# Minibinder mutations against eIF5A

The target is eukaryotic translation initiation factor 5A (eIF5A).

Target sequence: MAANSFDDETEFDDETDFDLTSGAGASSTYPVQCSALRKNGYVVIKGRPCKIVAISTSKTGEVHLVGVDIFTSKKLEDLSPSTYNMDVPNVTYTEYSLISIDDGFLSLLTDSGSTKDDVKLPEGELGQKIQADFEDGKELLITIAASMGEEGATSYK

Starting binder: PSPEEIFEETLRRMETGDDPQEAIEEYLDLVRQNPEMRAQRERAKQEGRFDRFVDLQIQIQAQ

Nothing here was measured: every structure and every effect on binding is a model's prediction.

## Around the target's Thr60 and Leu79

Leu28→Gln + Val54→Ser is a predicted regression from the starting binder, which is the first working design. Leu28, on the binder's helix 2, rests against target Thr60, and Val54, on helix 4, against target Asp78. The mutant cannot be placed with confidence, perhaps because both polar replacements give up nonpolar contact.

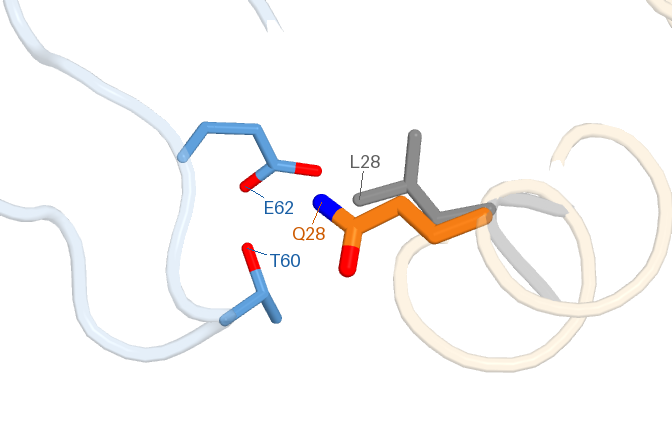
Leu28→Gln laid onto the earlier pose near target Thr60 and Glu62, with the old side chain gray, the new one orange and target residues blue. Throughout, dashed lines are the polar contacts of just the one model drawn; a bond that most other predictions lack is treated as absent in the text.

With Arg41→Lys + Glu42→Ile, the binder is expected to grip more loosely than the working design. On helix 3, Arg41 only grazes target Leu79, Ser80, Pro81 and Tyr84, and Glu42 grazes that same tyrosine. Such faint contacts do not explain why the mutant lacks a reliable pose.

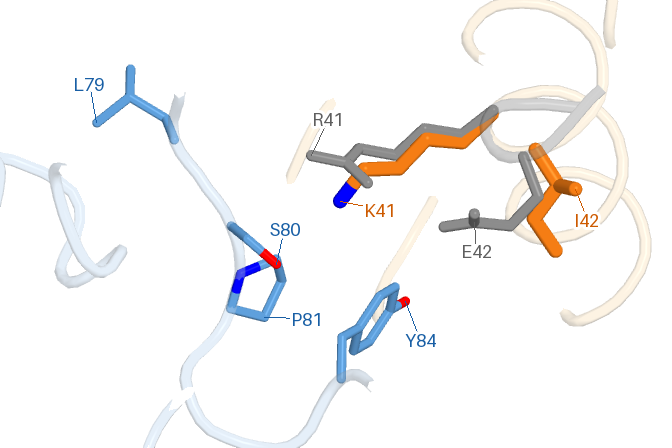
Arg41→Lys + Glu42→Ile on the earlier pose, with target Leu79, Ser80, Pro81 and Tyr84.

Under Asp51→Asn + Gln61→Lys, predicted affinity goes down. On helix 4, Asp51 lies against target Lys46, while Gln61 touches target Lys59 and hydrogen-bonds to target Thr60. Removing an acid beside one lysine and adding a positive charge beside another may be why the placement becomes uncertain.

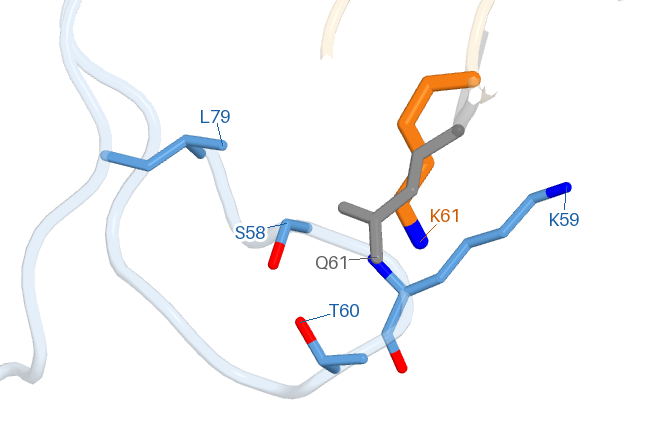
Gln61→Lys on the earlier pose, with target Ser58, Lys59, Thr60 and Leu79.

Gln57→Phe + Ile58→Leu + Gln61→Glu is likely detrimental to binding. Binder Gln57 and Ile58 both meet target Leu79, and Ile58 also reaches target Glu77. Three side chains on this face of helix 4 change together and no dependable pose results, so none can be singled out.

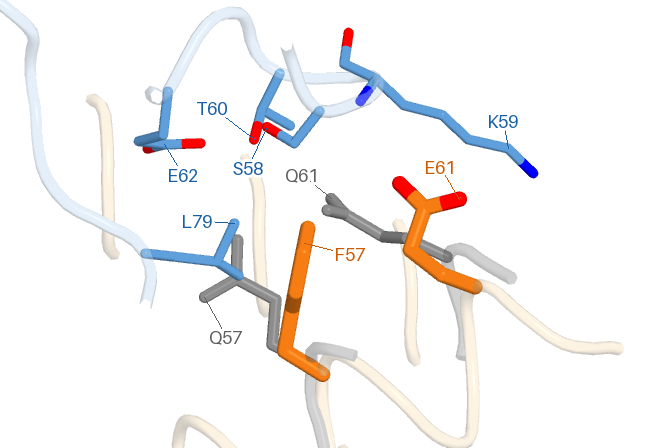
Gln57→Phe and Gln61→Glu on the earlier pose, with target Ser58, Lys59, Thr60, Glu62 and Leu79.

Against the working design, Asp55→Glu + Gln61→Pro likely loses on binding. Glutamate lengthens the side chain that forms a salt bridge with target Lys46. Proline cannot reproduce Gln61's hydrogen bond to target Thr60 and may distort the end of helix 4. Either could account for the unresolved docking.

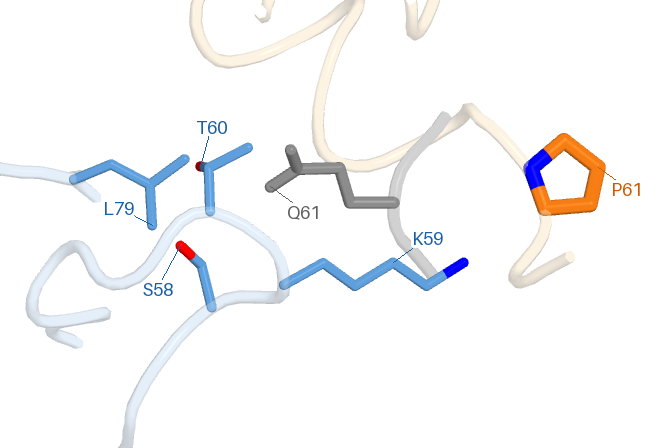
Gln61→Pro on the earlier pose, with target Ser58, Lys59, Thr60 and Leu79.

The Ile24→Leu + Leu28→Val mutant looks like a step backward in the model. On helix 2, Ile24 brushes target Thr60 and Leu28 sits against it. Both stay hydrophobic, yet the pose is unreliable; valine may be too short, and it is less comfortable in a helix.

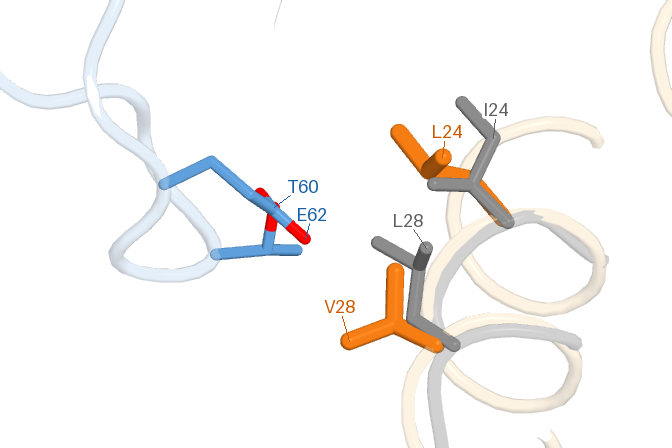
Ile24→Leu + Leu28→Val on the earlier pose, with target Thr60 and Glu62.

## The surface from target Asp78 to Tyr84

Leu28→Phe + Arg41→Tyr is a large predicted improvement and becomes the working design. Phe28 lies against target Glu62 and Pro81, where leucine met Thr60. Tyr41 turns arginine's glancing contacts into packing against target Pro81 and Tyr84, and binder Val31 now meets that tyrosine too. Aromatic rings stack well on proline and tyrosine, which plausibly explains the gain, though the credit belongs to the pair.

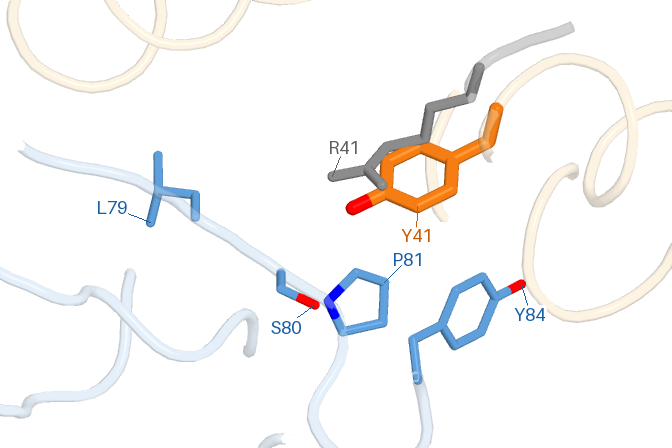
Arg41→Tyr with target Leu79, Ser80, Pro81 and Tyr84.

Once Phe28→Ala + Arg38→Lys + Val54→Tyr is made, the modelled grip is far looser. Alanine removes the ring from target Glu62 and Pro81, lysine alters a helix 3 contact with target Tyr84, and tyrosine may crowd target Asp78. With no trustworthy pose, these remain suspicions.

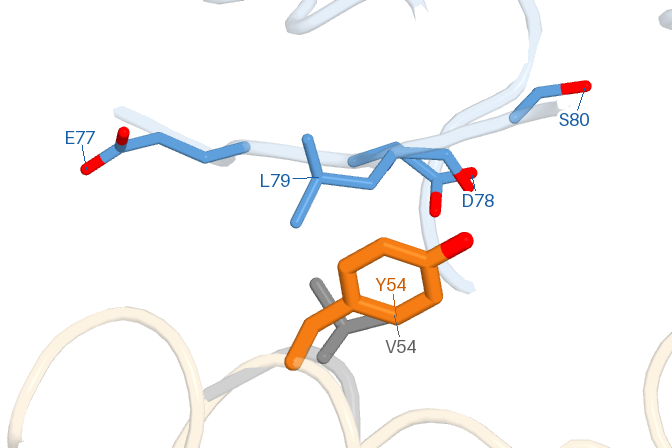
Val54→Tyr on the earlier pose, with target Glu77, Asp78, Leu79 and Ser80.

Under Val31→Leu + Val54→Thr + Ile58→Tyr, computed affinity falls sharply. Binder Val31 touches target Tyr84 and hydrogen-bonds to it through the backbone, while Val54 and Ile58 cover the target strand from Glu77 to Leu79. The model cannot settle the mutant, possibly because these sites resist the added bulk or polarity.

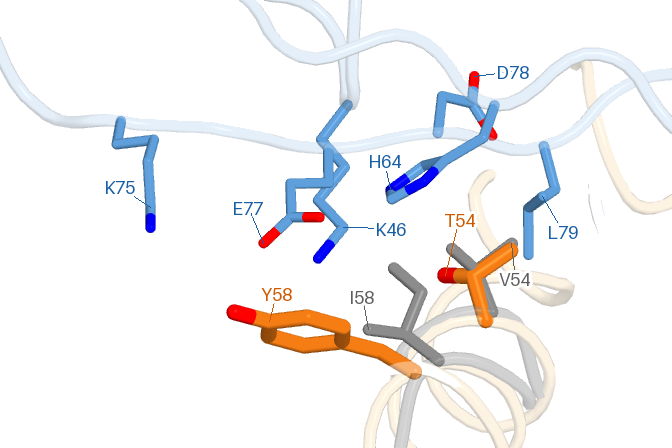
Val54→Thr and Ile58→Tyr on the earlier pose, with target Lys46, His64, Lys75, Glu77, Asp78 and Leu79.

Gln21→Arg + Tyr41→Arg + Glu42→Leu is likely very harmful to binding. Binder Gln21 only skims target Lys59 and Thr60, and Glu42 skims target Tyr84. The docking becomes doubtful, and losing Tyr41's ring from target Pro81 and Tyr84 is the most natural suspect, although arginine near Lys59 could also be repelled.

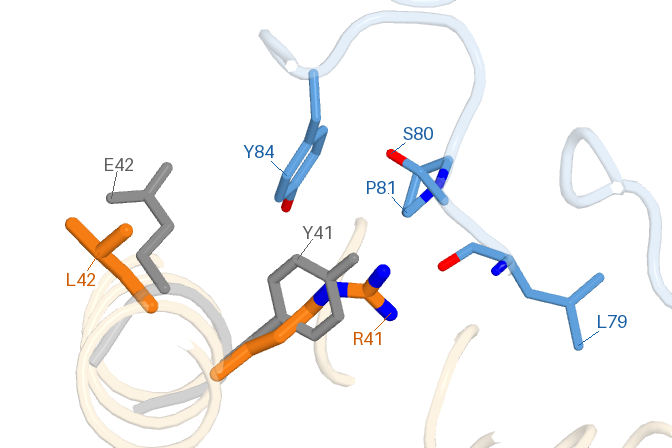
Tyr41→Arg and Glu42→Leu on the earlier pose, with target Leu79, Ser80, Pro81 and Tyr84.

Phe28→Tyr + Asp51→Phe likely loses heavily to the working design. Tyrosine adds a hydroxyl to the ring lying on target Glu62 and Pro81, and phenylalanine removes the acid beside target Lys46. No credible pose emerges to show whether the hydroxyl, the missing charge or both are responsible.

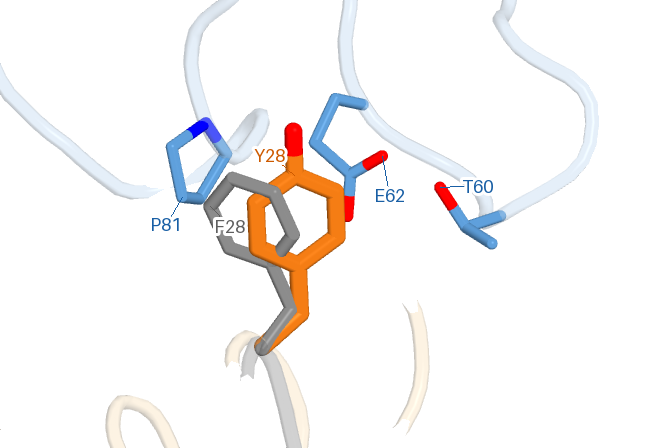
Phe28→Tyr on the earlier pose, with target Thr60, Glu62 and Pro81.

## The target's Lys46, Lys59 and nearby strands

The Glu8→Leu + Val54→Ile + Gln61→Glu mutant looks like an improvement in the model and is carried forward. Position 8, on helix 1, makes no lasting target contact either way. Ile54 spans target Glu77, Asp78 and Leu79, where valine met only Asp78. Glu61 gives up the hydrogen bond to target Thr60, but touches target Ser58 and Lys59 and bonds to the latter's backbone.

Elsewhere, binder Phe28 and Phe50 reach target Leu79, Tyr41 leaves target Pro81, and Asp51 takes over from Asp55 in the salt bridge to target Lys46. Better coverage of the strand is a plausible cause. Glu61 also appeared in a losing mutant, so its own value is unclear.

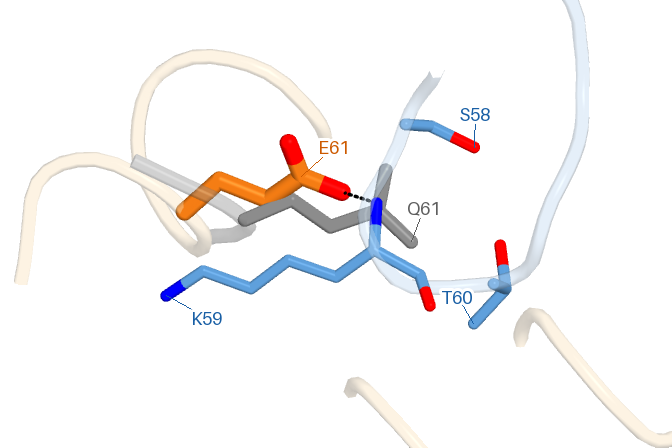
Gln61→Glu, with the old binder laid onto the new pose, beside target Ser58, Lys59 and Thr60.

Phe28→Lys + Arg32→Val + Asp51→His is a large predicted regression. It removes the ring touching target Glu62, Leu79 and Pro81, along with the salt bridges from Arg32 to target Glu62 and from Asp51 to target Lys46. Their combined loss probably explains why the binder finds no convincing position.

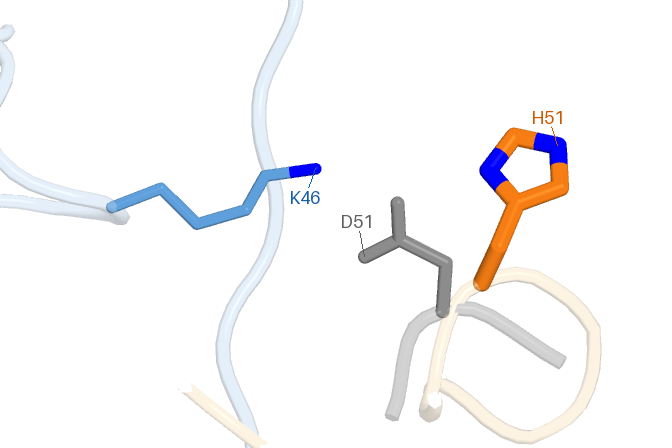
Asp51→His on the earlier pose, with target Lys46.

With Arg32→Leu + Tyr41→Leu + Glu61→Gln, the binder is expected to hold much more loosely, and it docks differently. Leu32 touches target Glu62 without arginine's salt bridge, and Gln61 moves to target Lys39, Ala54, Ile55 and Ser56. Leu41 makes no lasting contact, whereas tyrosine bonded to the backbone of target Leu79 and leaned on Tyr84. This suggests that hydrophobicity alone is insufficient at binder position 41.

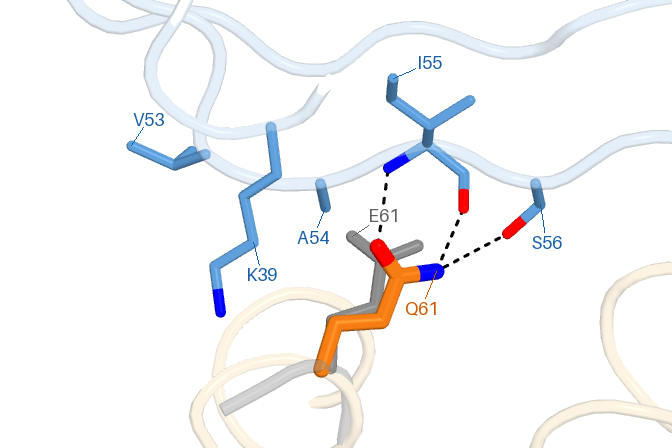
Glu61→Gln, with the old binder laid onto the new pose, beside target Lys39, Val53, Ala54, Ile55 and Ser56.

Under Glu42→Asp + Gln46→Met, predicted affinity drops steeply. Asp42 grazes target Tyr84 just as glutamate did, and binder Met46 reaches target Lys46 and Gly47, where glutamine had no steady partner. Binder Gln57 gains hydrogen bonds to target Ser58 and Glu62, while Ile24 leaves target Thr60. These contacts do not explain so large a loss.

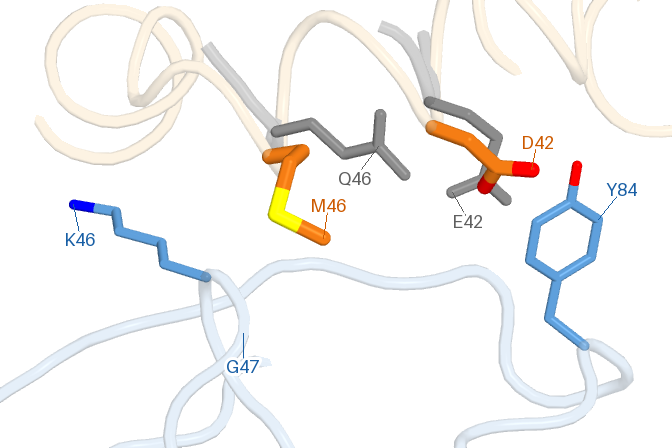
Glu42→Asp + Gln46→Met with target Lys46, Gly47 and Tyr84.

Phe28→Met + Lys45→Ile + Asp51→Arg is likely to be strongly detrimental to binding. The pose shifts: Met28 touches target Thr60 in place of Glu62, Leu79 and Pro81, and Ile45 trades lysine's salt bridge with target Asp78 for contact with Tyr84. Arg51 pairs with target Asp78 but lies against the like-charged Lys46. Binder Ile24 and Val31 lose their contacts, so the rearrangement appears to cost helix 2 much of its footing.

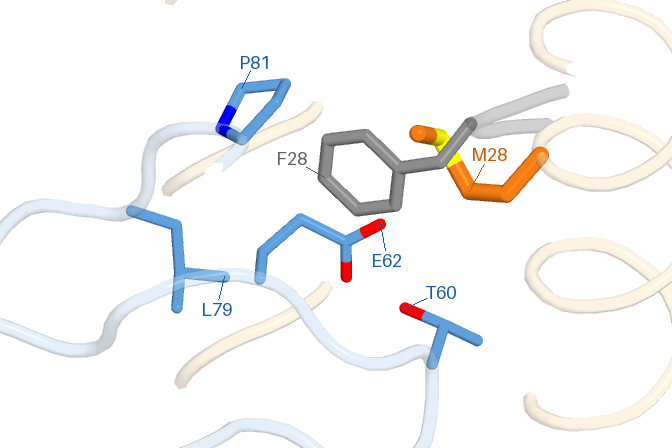
Phe28→Met with target Thr60, Glu62, Leu79 and Pro81.

## The target's Pro81 and Tyr84 rings

Against the working design, Arg32→Leu + Gln46→Met likely wins on binding, and both mutations are kept. Leu32 gives up the salt bridge to target Glu62 and nestles against target Pro81 and Tyr84, a sensible match for a nonpolar side chain. Binder Met46 lies along target Lys46. New hydrogen bonds join binder Tyr41 to target Ser80 and binder Glu42 to target Tyr84. Binder Asp55 is no longer close to the like-charged target Glu77, though Ile24 loses target Thr60 and Val31 loses its backbone bond to target Tyr84.

Each mutation previously appeared in a heavy loser. That points to their companions, Asp42 in one case and Leu41 or Gln61 in the other, unless these two help only together.

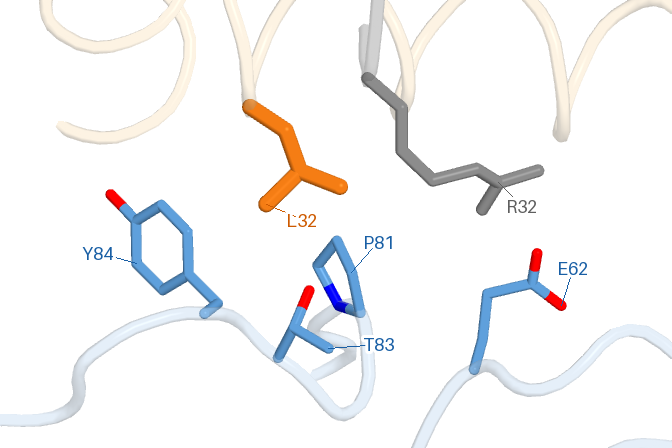
Arg32→Leu with target Glu62, Pro81, Thr83 and Tyr84.

The Phe28→Leu + Leu32→Asp + Tyr41→Ala mutant looks like a long step backward in the prediction. It strips both binder rings from the target's Leu79 to Tyr84 surface, removes Tyr41's hydrogen bonds and puts a charge against target Pro81. That probably leaves too little to anchor the binder, whose position becomes uncertain.

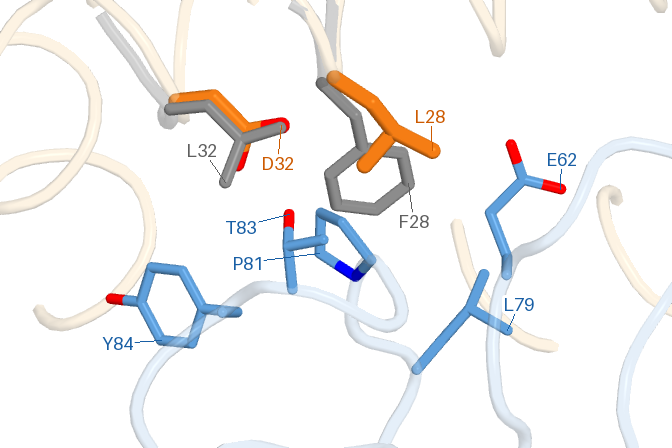
Phe28→Leu and Leu32→Asp on the earlier pose, with target Glu62, Leu79, Pro81, Thr83 and Tyr84.

Glu42→Asp + Gln57→Phe is a severe predicted regression, with no reliable pose. Aspartate may be too short to keep Glu42's hydrogen bond to target Tyr84, and phenylalanine may crowd the place where Gln57 meets target Leu79. Both replacements occur in earlier losing mutants, but neither is tested alone.

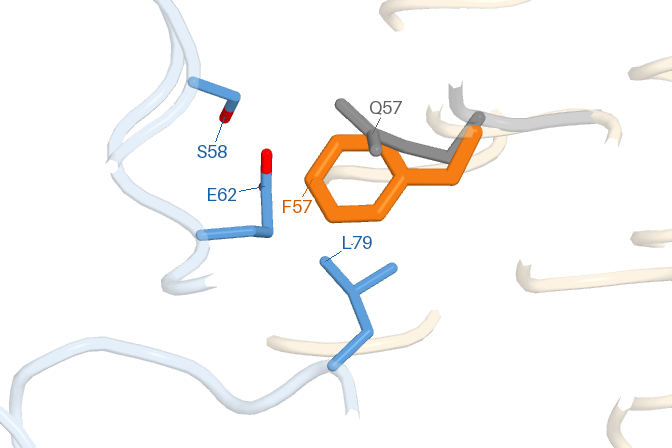
Gln57→Phe on the earlier pose, with target Ser58, Glu62 and Leu79.

## What the predictions favor at this site

The best design carries Glu8→Leu + Leu28→Phe + Arg32→Leu + Arg41→Tyr + Gln46→Met + Val54→Ile + Gln61→Glu. It is predicted to bind far better than the starting binder, with a confidently modelled interface.

Final binder: PSPEEIFLETLRRMETGDDPQEAIEEYFDLVLQNPEMRAQYERAKMEGRFDRFIDLQIQIEAQ

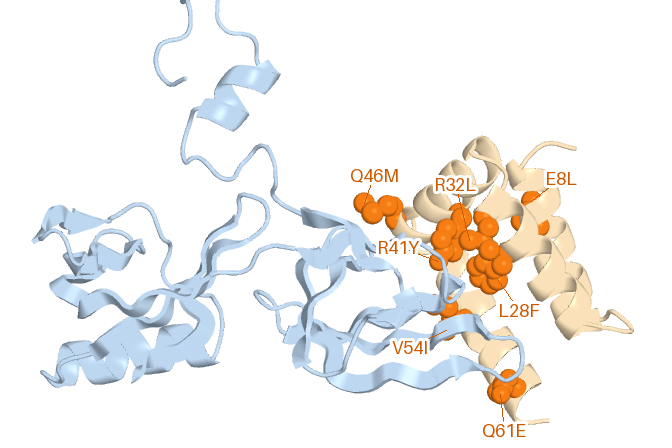
The final complex, with the target pale blue, the binder pale orange and side chains that differ from the start as orange spheres.

The predictions favor aromatic and aliphatic cover for the target's Leu79, Pro81 and Tyr84. Binder position 28 does best with phenylalanine, and position 41 with tyrosine, which offers both a ring and hydrogen bonding. Val31, Leu32 and Arg38 surround target Tyr84, while Ile54, Phe53 and Gln57 gather on target Leu79.

Around that patch, the favored binder residues are Asp51 to pair with target Lys46, Lys45 to pair with target Asp78, and Glu42 to reach target Tyr84. Binder Met46 and Glu61 fit at the edges, with less certain contributions.

The predictions argue against replacing either ring at binder positions 28 and 41, removing the acid at 51, shortening the one at 42, or placing aromatics at 54, 57 or 58. Every mutant combines several changes, so these preferences are inferences from combinations.